# A nanobody against a helical face of a VapC toxin

The nanobody covered a largely helical patch of its target, a type II toxin-antitoxin system VapC family toxin from Microbacterium. Leucines, an isoleucine and a tryptophan gave this surface a hydrophobic character, with acidic side chains close by. All structures and binding outcomes described here were computed, not measured.

Target sequence: MILYVDASAVVPLVFDEPTSTRCRHLWDSASAFVSARATYVEVAAAIASAVRASRIDQTEADEARVLLDILWSDVSVVELDELLMLSAADCAREFRLRGYDAVHCASAISAAGVDAVSASGDRALLRAWLEVGLTVADVAE

Starting nanobody: QVQLQESGGGLVQPGGSLRLSCAASGTNVGSSVVGWYRQAPGKERELVASIRGSGKINYAESVEGRFTISRDNVKNTLYLQMNSLKPEDTAMYYCRDFWPNSWGQGTQVTVSS

Folding the sequences together gives this model.
């Protein structure tokens, strides 16, 4: 299968979260990976936030960045060009999504195929994806 | 429990070759993120090479073209073929599994004339 991931499905791959085991399993089950360009910076920001909150130390954060770069090299990236951003604006309006959720909604639609699965832990995004007919995986399940 | 056992280190002259092995148990090298790190005296550990479930490989710039990471999924073993060795490659070499985080005890590589 082809797996689309938002940041909530990638963060558990790079440092331990309650959803880590499920996210690792989903990743291992896929043959190809897709995400939006913005996901990289979202994950980098989540690592930095975890340090500020004392959830991980700086050594763990440095290693999470090493692992992010390893995994990101497998990802086919959806670029955030003008056409995609207009589609995301429509998603935000239609599904009442916050900005980054709207980007992931549009990006997953643009990457949609017969064997694609879209993974997230965000309930609003999962709901929007279901409404547009995408196959979803809830990483919080 | 994950266990990682390195072997194949030793003393070698500059320009020589060595092949490191890492026998794994309690993990599956074919479906995890695995790699080789090294630590020279007085320095921090550094990633040398990694391979992931897809078979995609990354190398540190300092070893690209000289070192080759590979795996045997049947034997559950990770390898590092090191060619054209330089004194700068002298270090303790560690096998690592990222999922879950585990380290081997290391094998010493010494490149000296």
């Amino acid at each position: 299968m082809i797996l689309y991931v938002d940041a909530s499905a990638v963060v558990p791959l790079v440092f331990d979260e309650p959803t880590s085991t499920r996210c690792r399993h989903l990743w291992d089950s896929a043959s190809a990976f897709v995400s939006a360009r913005a996901t990289y910076v979202e994950v980098a920001a989540a690592i930095a936030s975890a340090v500020r909150a004392s959830r991980i130390d700086q050594t763990e954060a440095d290693e999470a960045r090493v692992l992010l770069d390893i995994l990101w090299s497998d990802v086919s990236v959806v670029e955030l060009d003008e056409l995609l951003m207009l589609s995301a604006a429509d998603c935000a309006r239609e599904f009442r999504l916050r900005g980054y959720d709207a980007v992931h909604c549009a990006s997953a639609i643009s990457a949609a195929g017969v064997d694609a699965v879209s993974a997230s832990g965000d309930r609003a995004l999962l709901r929007a994806w279901l409404e547009v007919g995408l196959t979803v995986a809830d990483v919080a399940e | 429990q994950v266990q990682l056992q390195e072997s194949g280190g030793g003393l070698v002259q500059p320009g020589g070759s060595l092949r490191l092995s890492c026998a794994a148990s309690g993990t599956n090298v074919g479906s995890s993120v695995v790699g080789w790190y090294r630590q020279a005296p007085g320095k921090e550990r550094e990633l040398v090479a990694s391979i992931r479930g897809s078979g995609k490989i990354n190398y540190a710039e300092s070893v690209e073209g000289r070192f080759t990471i590979s795996r045997d999924n049947v034997k559950n073993t990770l390898y590092l073929q090191m060619n054209s060795l330089k004194p700068e490659d002298t270090a303790m070499y560690y096998c690592r599994d990222f999922w879950p985080n585990s380290w081997g005890q290391g094998t010493q590589v010494t490149v000296s004339s």

Residues are numbered sequentially along each chain, without an antibody numbering scheme. In the starting model, all three binding loops reached the toxin. V33 in CDR1 lay against target L67, while R52 and K56 in CDR2 formed salt bridges with target D74. In CDR3, R96 paired with target E63, and F98 and W99 covered the hydrophobic residues. Each candidate was made from the baseline, the best design up to that point, and compared with it.

## The CDR1 and CDR2 loops

S31V+S50G, spanning CDR1 and CDR2, was inferior to the starting design by the score. The serines had only grazed target D28 and I70, respectively. The nanobody now sat differently, with V31 against target A112 and G50 just reaching target L83, so the loss could not be traced to either substitution alone.

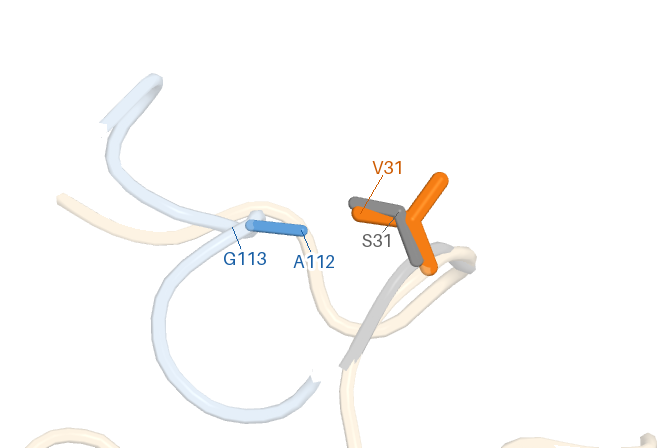
S31V near target A112 and G113, with the old binder laid onto the new pose (old side chain gray, new side chain orange, target residues blue). These views use one predicted model apiece and draw its polar contacts as dashes; the description keeps to bonds found in a majority of the models.

Predicted affinity decreased sharply with R52G+S54E in CDR2, and no reliable binding arrangement emerged. Besides its salt bridge, R52 had packed against target I70 and D74 and hydrogen-bonded to S73 and the I70 backbone. Glycine left no side chain for this work, and glutamate at position 54 may have been repelled by nearby target D74.

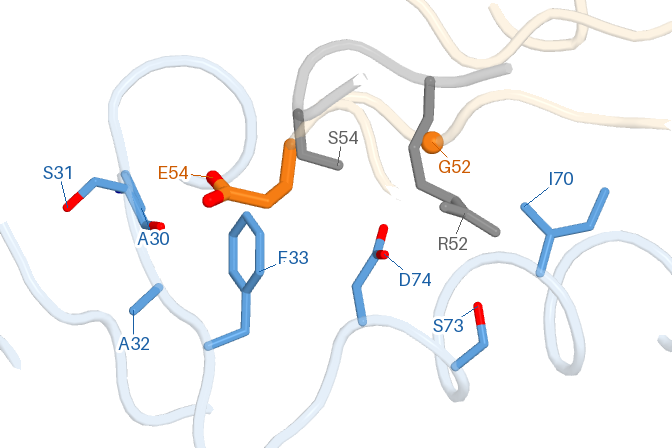
R52G+S54E beside target residues including F33, I70, S73 and D74.

## The aromatic pair in CDR3

W99Q was far inferior by the score. The tryptophan had nestled against target L13, R24, W27 and L71 and donated a hydrogen bond to the L13 backbone. With glutamine, the nanobody could not be placed confidently. Glutamine can also donate hydrogen bonds, which suggested that the broad aromatic ring was the important loss.

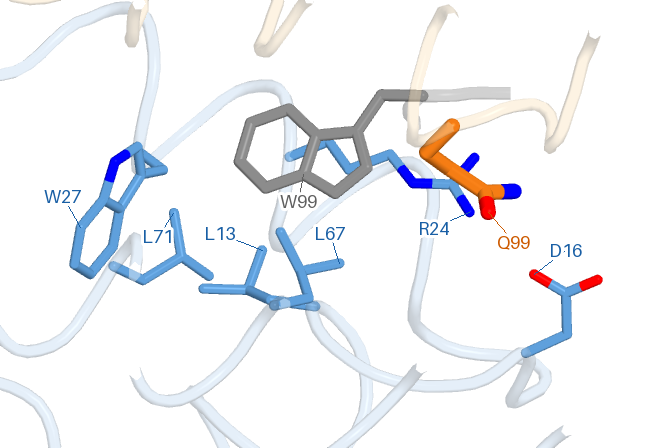
W99Q laid onto the earlier design's pose, among target L13, R24, W27, L67 and L71.

Next door, F98V greatly decreased predicted affinity. Phenylalanine had rested on target L67 and I70, about one helical turn apart, and the candidate had no dependable pose. Valine is hydrophobic too, but it was probably too short to span that pair.

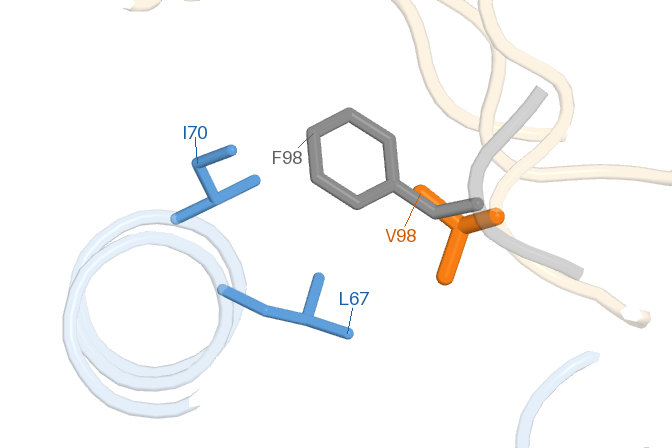
F98V facing target L67 and I70.

The candidate S31Y+F98L was also far inferior by the score, and its placement was uncertain. Leucine reaches farther than valine but offered no flat ring to target L67 and I70. Tyrosine also added bulk where S31 had brushed target D28, so either substitution could have contributed.

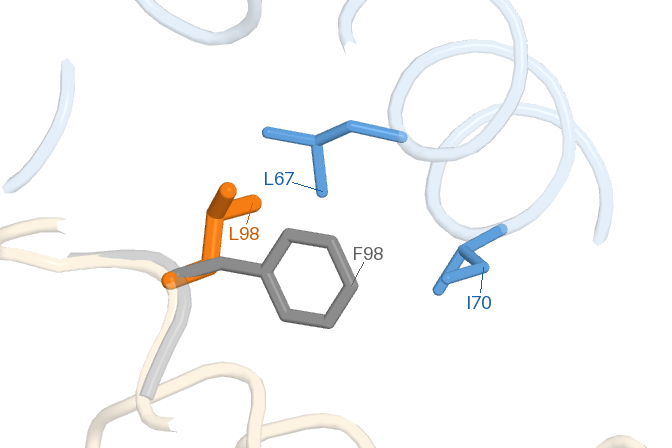
F98L laid onto the earlier design's pose, next to target L67 and I70.

Combining K56L+W99L brought a large decrease in predicted affinity, with no convincing complex. Leucine at CDR2 position 56 could not reproduce lysine's salt bridge to target D74 or its hydrogen bond to the S73 backbone. At position 99 it offered less surface than tryptophan, so both loops plausibly lost purchase.

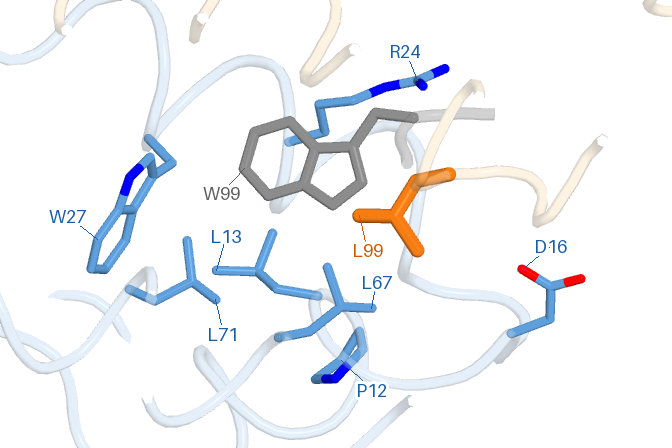
W99L surrounded by target residues including L13, R24, W27 and L71.

## The margins of CDR2 and CDR3

I57T in CDR2 was far superior by the score and became the baseline. Neither isoleucine nor threonine made a steady contact with the target, so the contacts did not explain the gain. A smaller, more polar side chain might have influenced the loop's shape, but that remained conjecture.

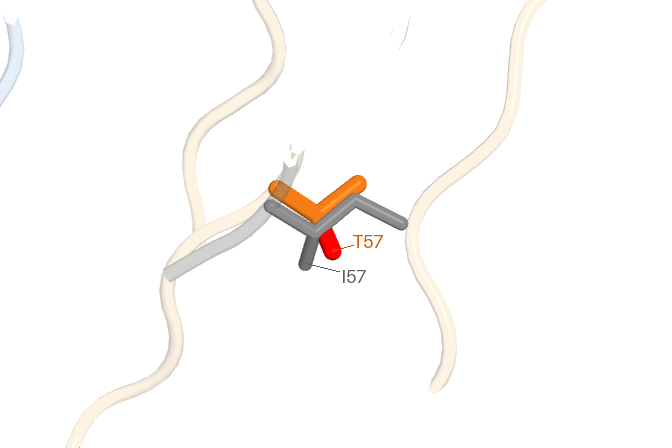
I57T, with no target residue near enough to be drawn.

Against this baseline, P100D in CDR3 decreased predicted affinity and was set aside. Proline had skimmed target R24, whereas aspartate made no lasting contact. Neighboring W99 traded its hydrogen bond to the target L13 backbone for one to D28 and gained packing against L67, which binder V33 lost. Removing the rigid proline may have let the loop settle differently.

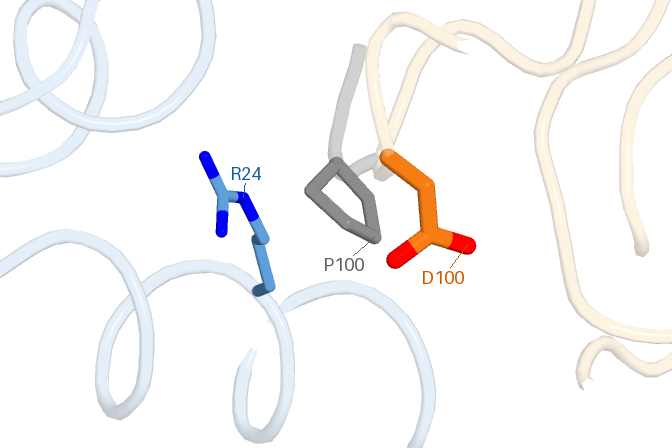
P100D near target R24.

## The hydrophobic center and its acidic rim

R52T+W99V was far inferior by the score and yielded no trustworthy pose. Threonine could not maintain the CDR2 salt bridge with target D74, and valine was probably too small to fill tryptophan's place among target L13, R24, W27 and L71. Their separate costs could not be told apart.

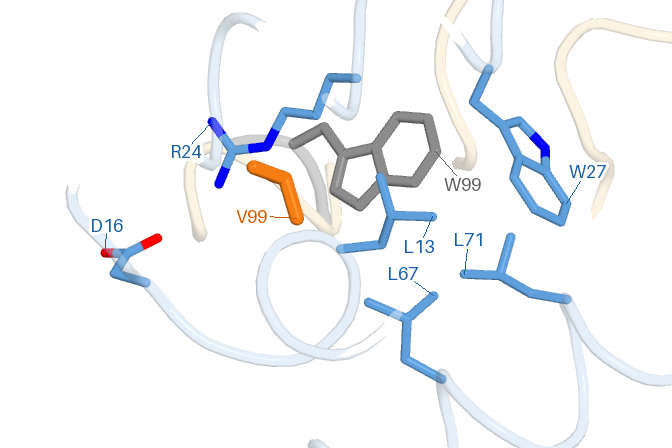
W99V laid onto the earlier design's pose, near target L13, R24, W27 and L71.

With S54D+R96P, predicted affinity decreased steeply and the binding arrangement became uncertain. Proline removed the charge that had paired with target E63 and may have distorted the base of CDR3. Aspartate in CDR2 meanwhile introduced a negative charge near target D74, a possible second penalty.

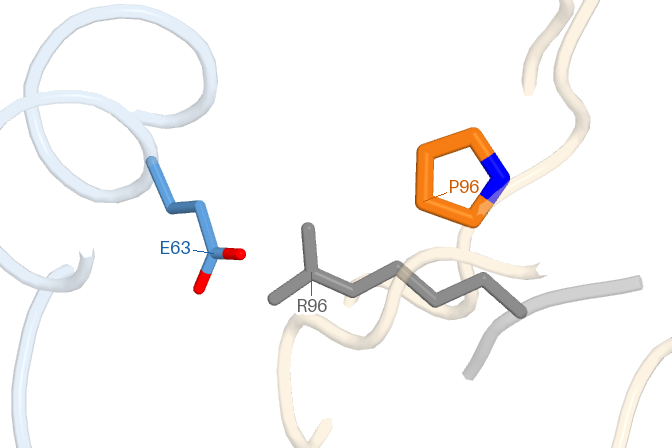
R96P opposite target E63.

By the score, S31Y+F98I was far inferior to the baseline, in which S31 lay against target D28 and F98 against L67 and I70. No well-defined complex was predicted. Like valine and leucine, isoleucine may have been a poor stand-in for the ring, although the accompanying tyrosine again blurred the interpretation.

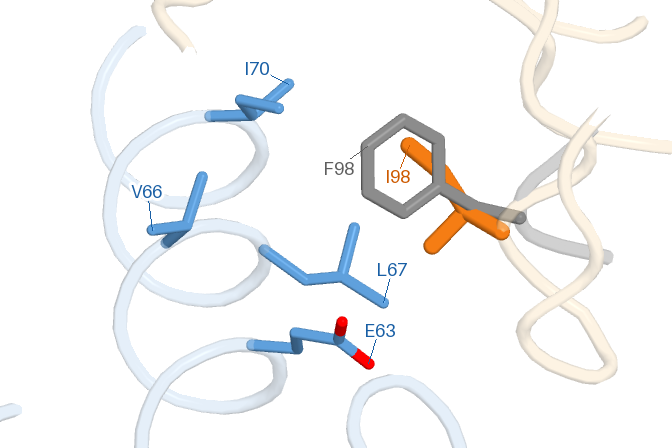
F98I alongside target E63, V66, L67 and I70.

At the same positions, S31R+F98W decreased predicted affinity, though less severely. Tryptophan preserved the packing against target L67 and I70, consistent with a preference for an aromatic residue, and arginine added a salt bridge while still lying against target D28. These favorable-looking contacts did not explain the decrease, a reminder that an extra salt bridge need not improve a design.

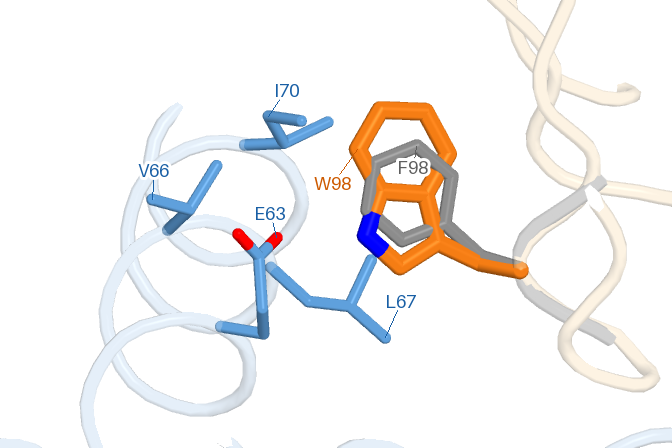
F98W alongside target E63, V66, L67 and I70.

A large decrease in predicted affinity followed S50M+W99V, leaving the nanobody without a reliable placement. Methionine added bulk where CDR2's S50 had lightly touched target I70. Losing the tryptophan's packing seemed the likelier cause, since every candidate that replaced W99 had fared similarly.

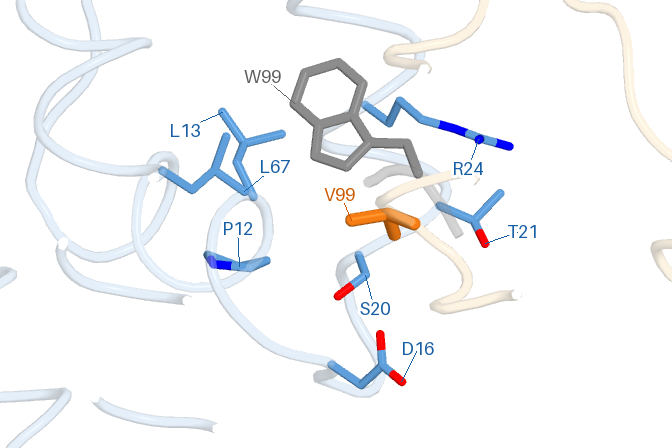
W99V with target residues including L13, D16, R24 and L67.

## CDR2 around target D74

R52L+S54T increased predicted affinity, and both substitutions joined I57T in the baseline. Leucine gave up arginine's salt bridge to target D74 and hydrogen bond to S73, yet still packed against I70 and D74. T54 hydrogen-bonded to target D74 and reached F33 on a target strand. Binder S50 and framework residue L47 also settled against target I70, and binder K56 against target S73.

Closer packing and the new hydrogen bond may have outweighed the lost polar contacts. Threonine's methyl and hydroxyl groups suited a spot between an aromatic and an acidic residue, but neither substitution was tested alone.

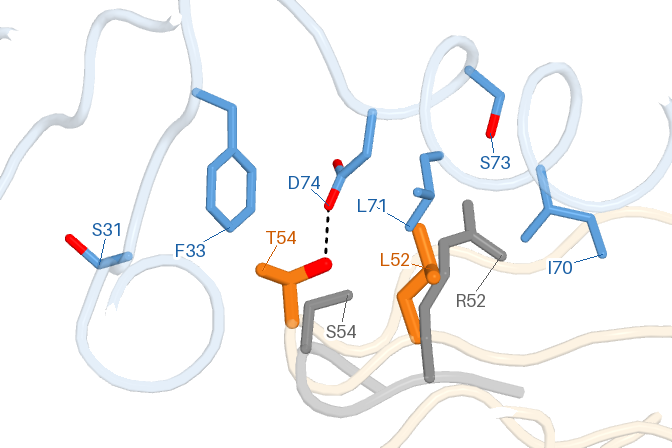
R52L+S54T among target S31, F33, I70, L71, S73 and D74.

## The outskirts of CDR1 and CDR3

N28T+P100D was superior by the score and was carried forward. Neither position touched the target steadily, before or after. As with P100D alone, W99 switched its hydrogen bond from the target L13 backbone to D28 and picked up L67, which binder V33 released. This time binder L52 also reached target L71. Because P100D had previously decreased predicted affinity, the gain could have reflected N28T, the altered CDR2 or their interplay with D100.

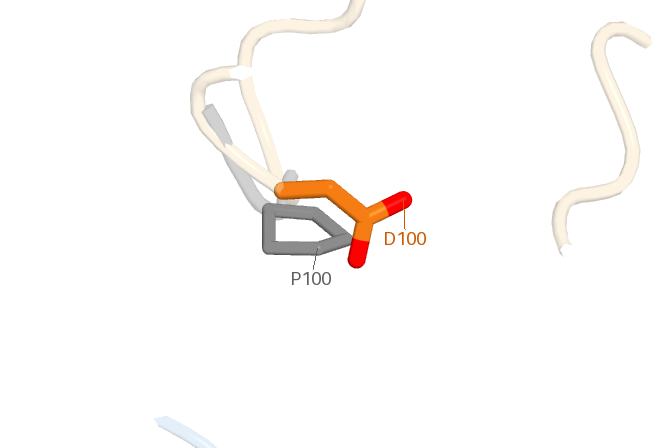
P100D, with no target residue close enough to appear.

## What this surface wants from a binder

The best design overall carried N28T+R52L+S54T+I57T+P100D. It was far superior to the start by the score, and its interface was predicted with confidence.

Final nanobody: QVQLQESGGGLVQPGGSLRLSCAASGTTVGSSVVGWYRQAPGKERELVASILGTGKTNYAESVEGRFTISRDNVKNTLYLQMNSLKPEDTAMYYCRDFWDNSWGQGTQVTVSS

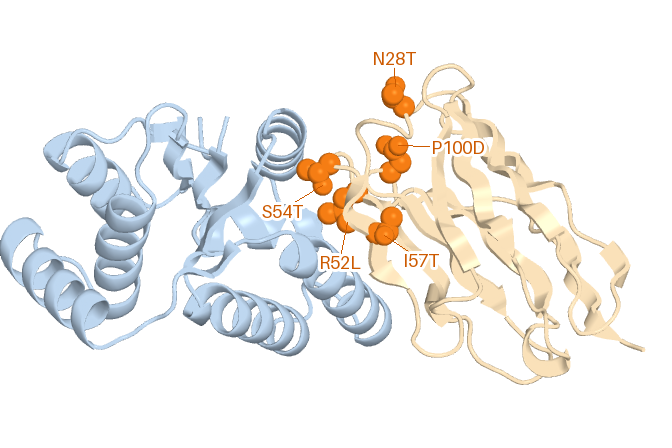
The whole final complex, with the target pale blue, the binder pale orange and side chains that differ from the start as orange spheres.

The predictions favored two aromatic anchors in CDR3: phenylalanine at 98 across target L67 and I70, and tryptophan at 99 against target L13, R24, W27, L67 and L71, with a hydrogen bond to D28. Beside them, R96 supplied a positive charge for target E63.

In CDR2, they favored hydrophobic leucine at 52 together with small, hydrogen-bonding threonine at 54. Binder L47 and S50 added packing at target I70, K56 lay along target S73 and D74, and N58 hydrogen-bonded to target S73. Threonine at 57, despite lacking steady contact, gave the only gain attributable to a single substitution.

The predictions argued most clearly against smaller, nonaromatic residues at binder positions 98 and 99. Acidic residues at 54, glycine or threonine at 52, proline at 96 and replacements of S31 or S50 were also disfavored, though less certainly, because each appeared only alongside another substitution.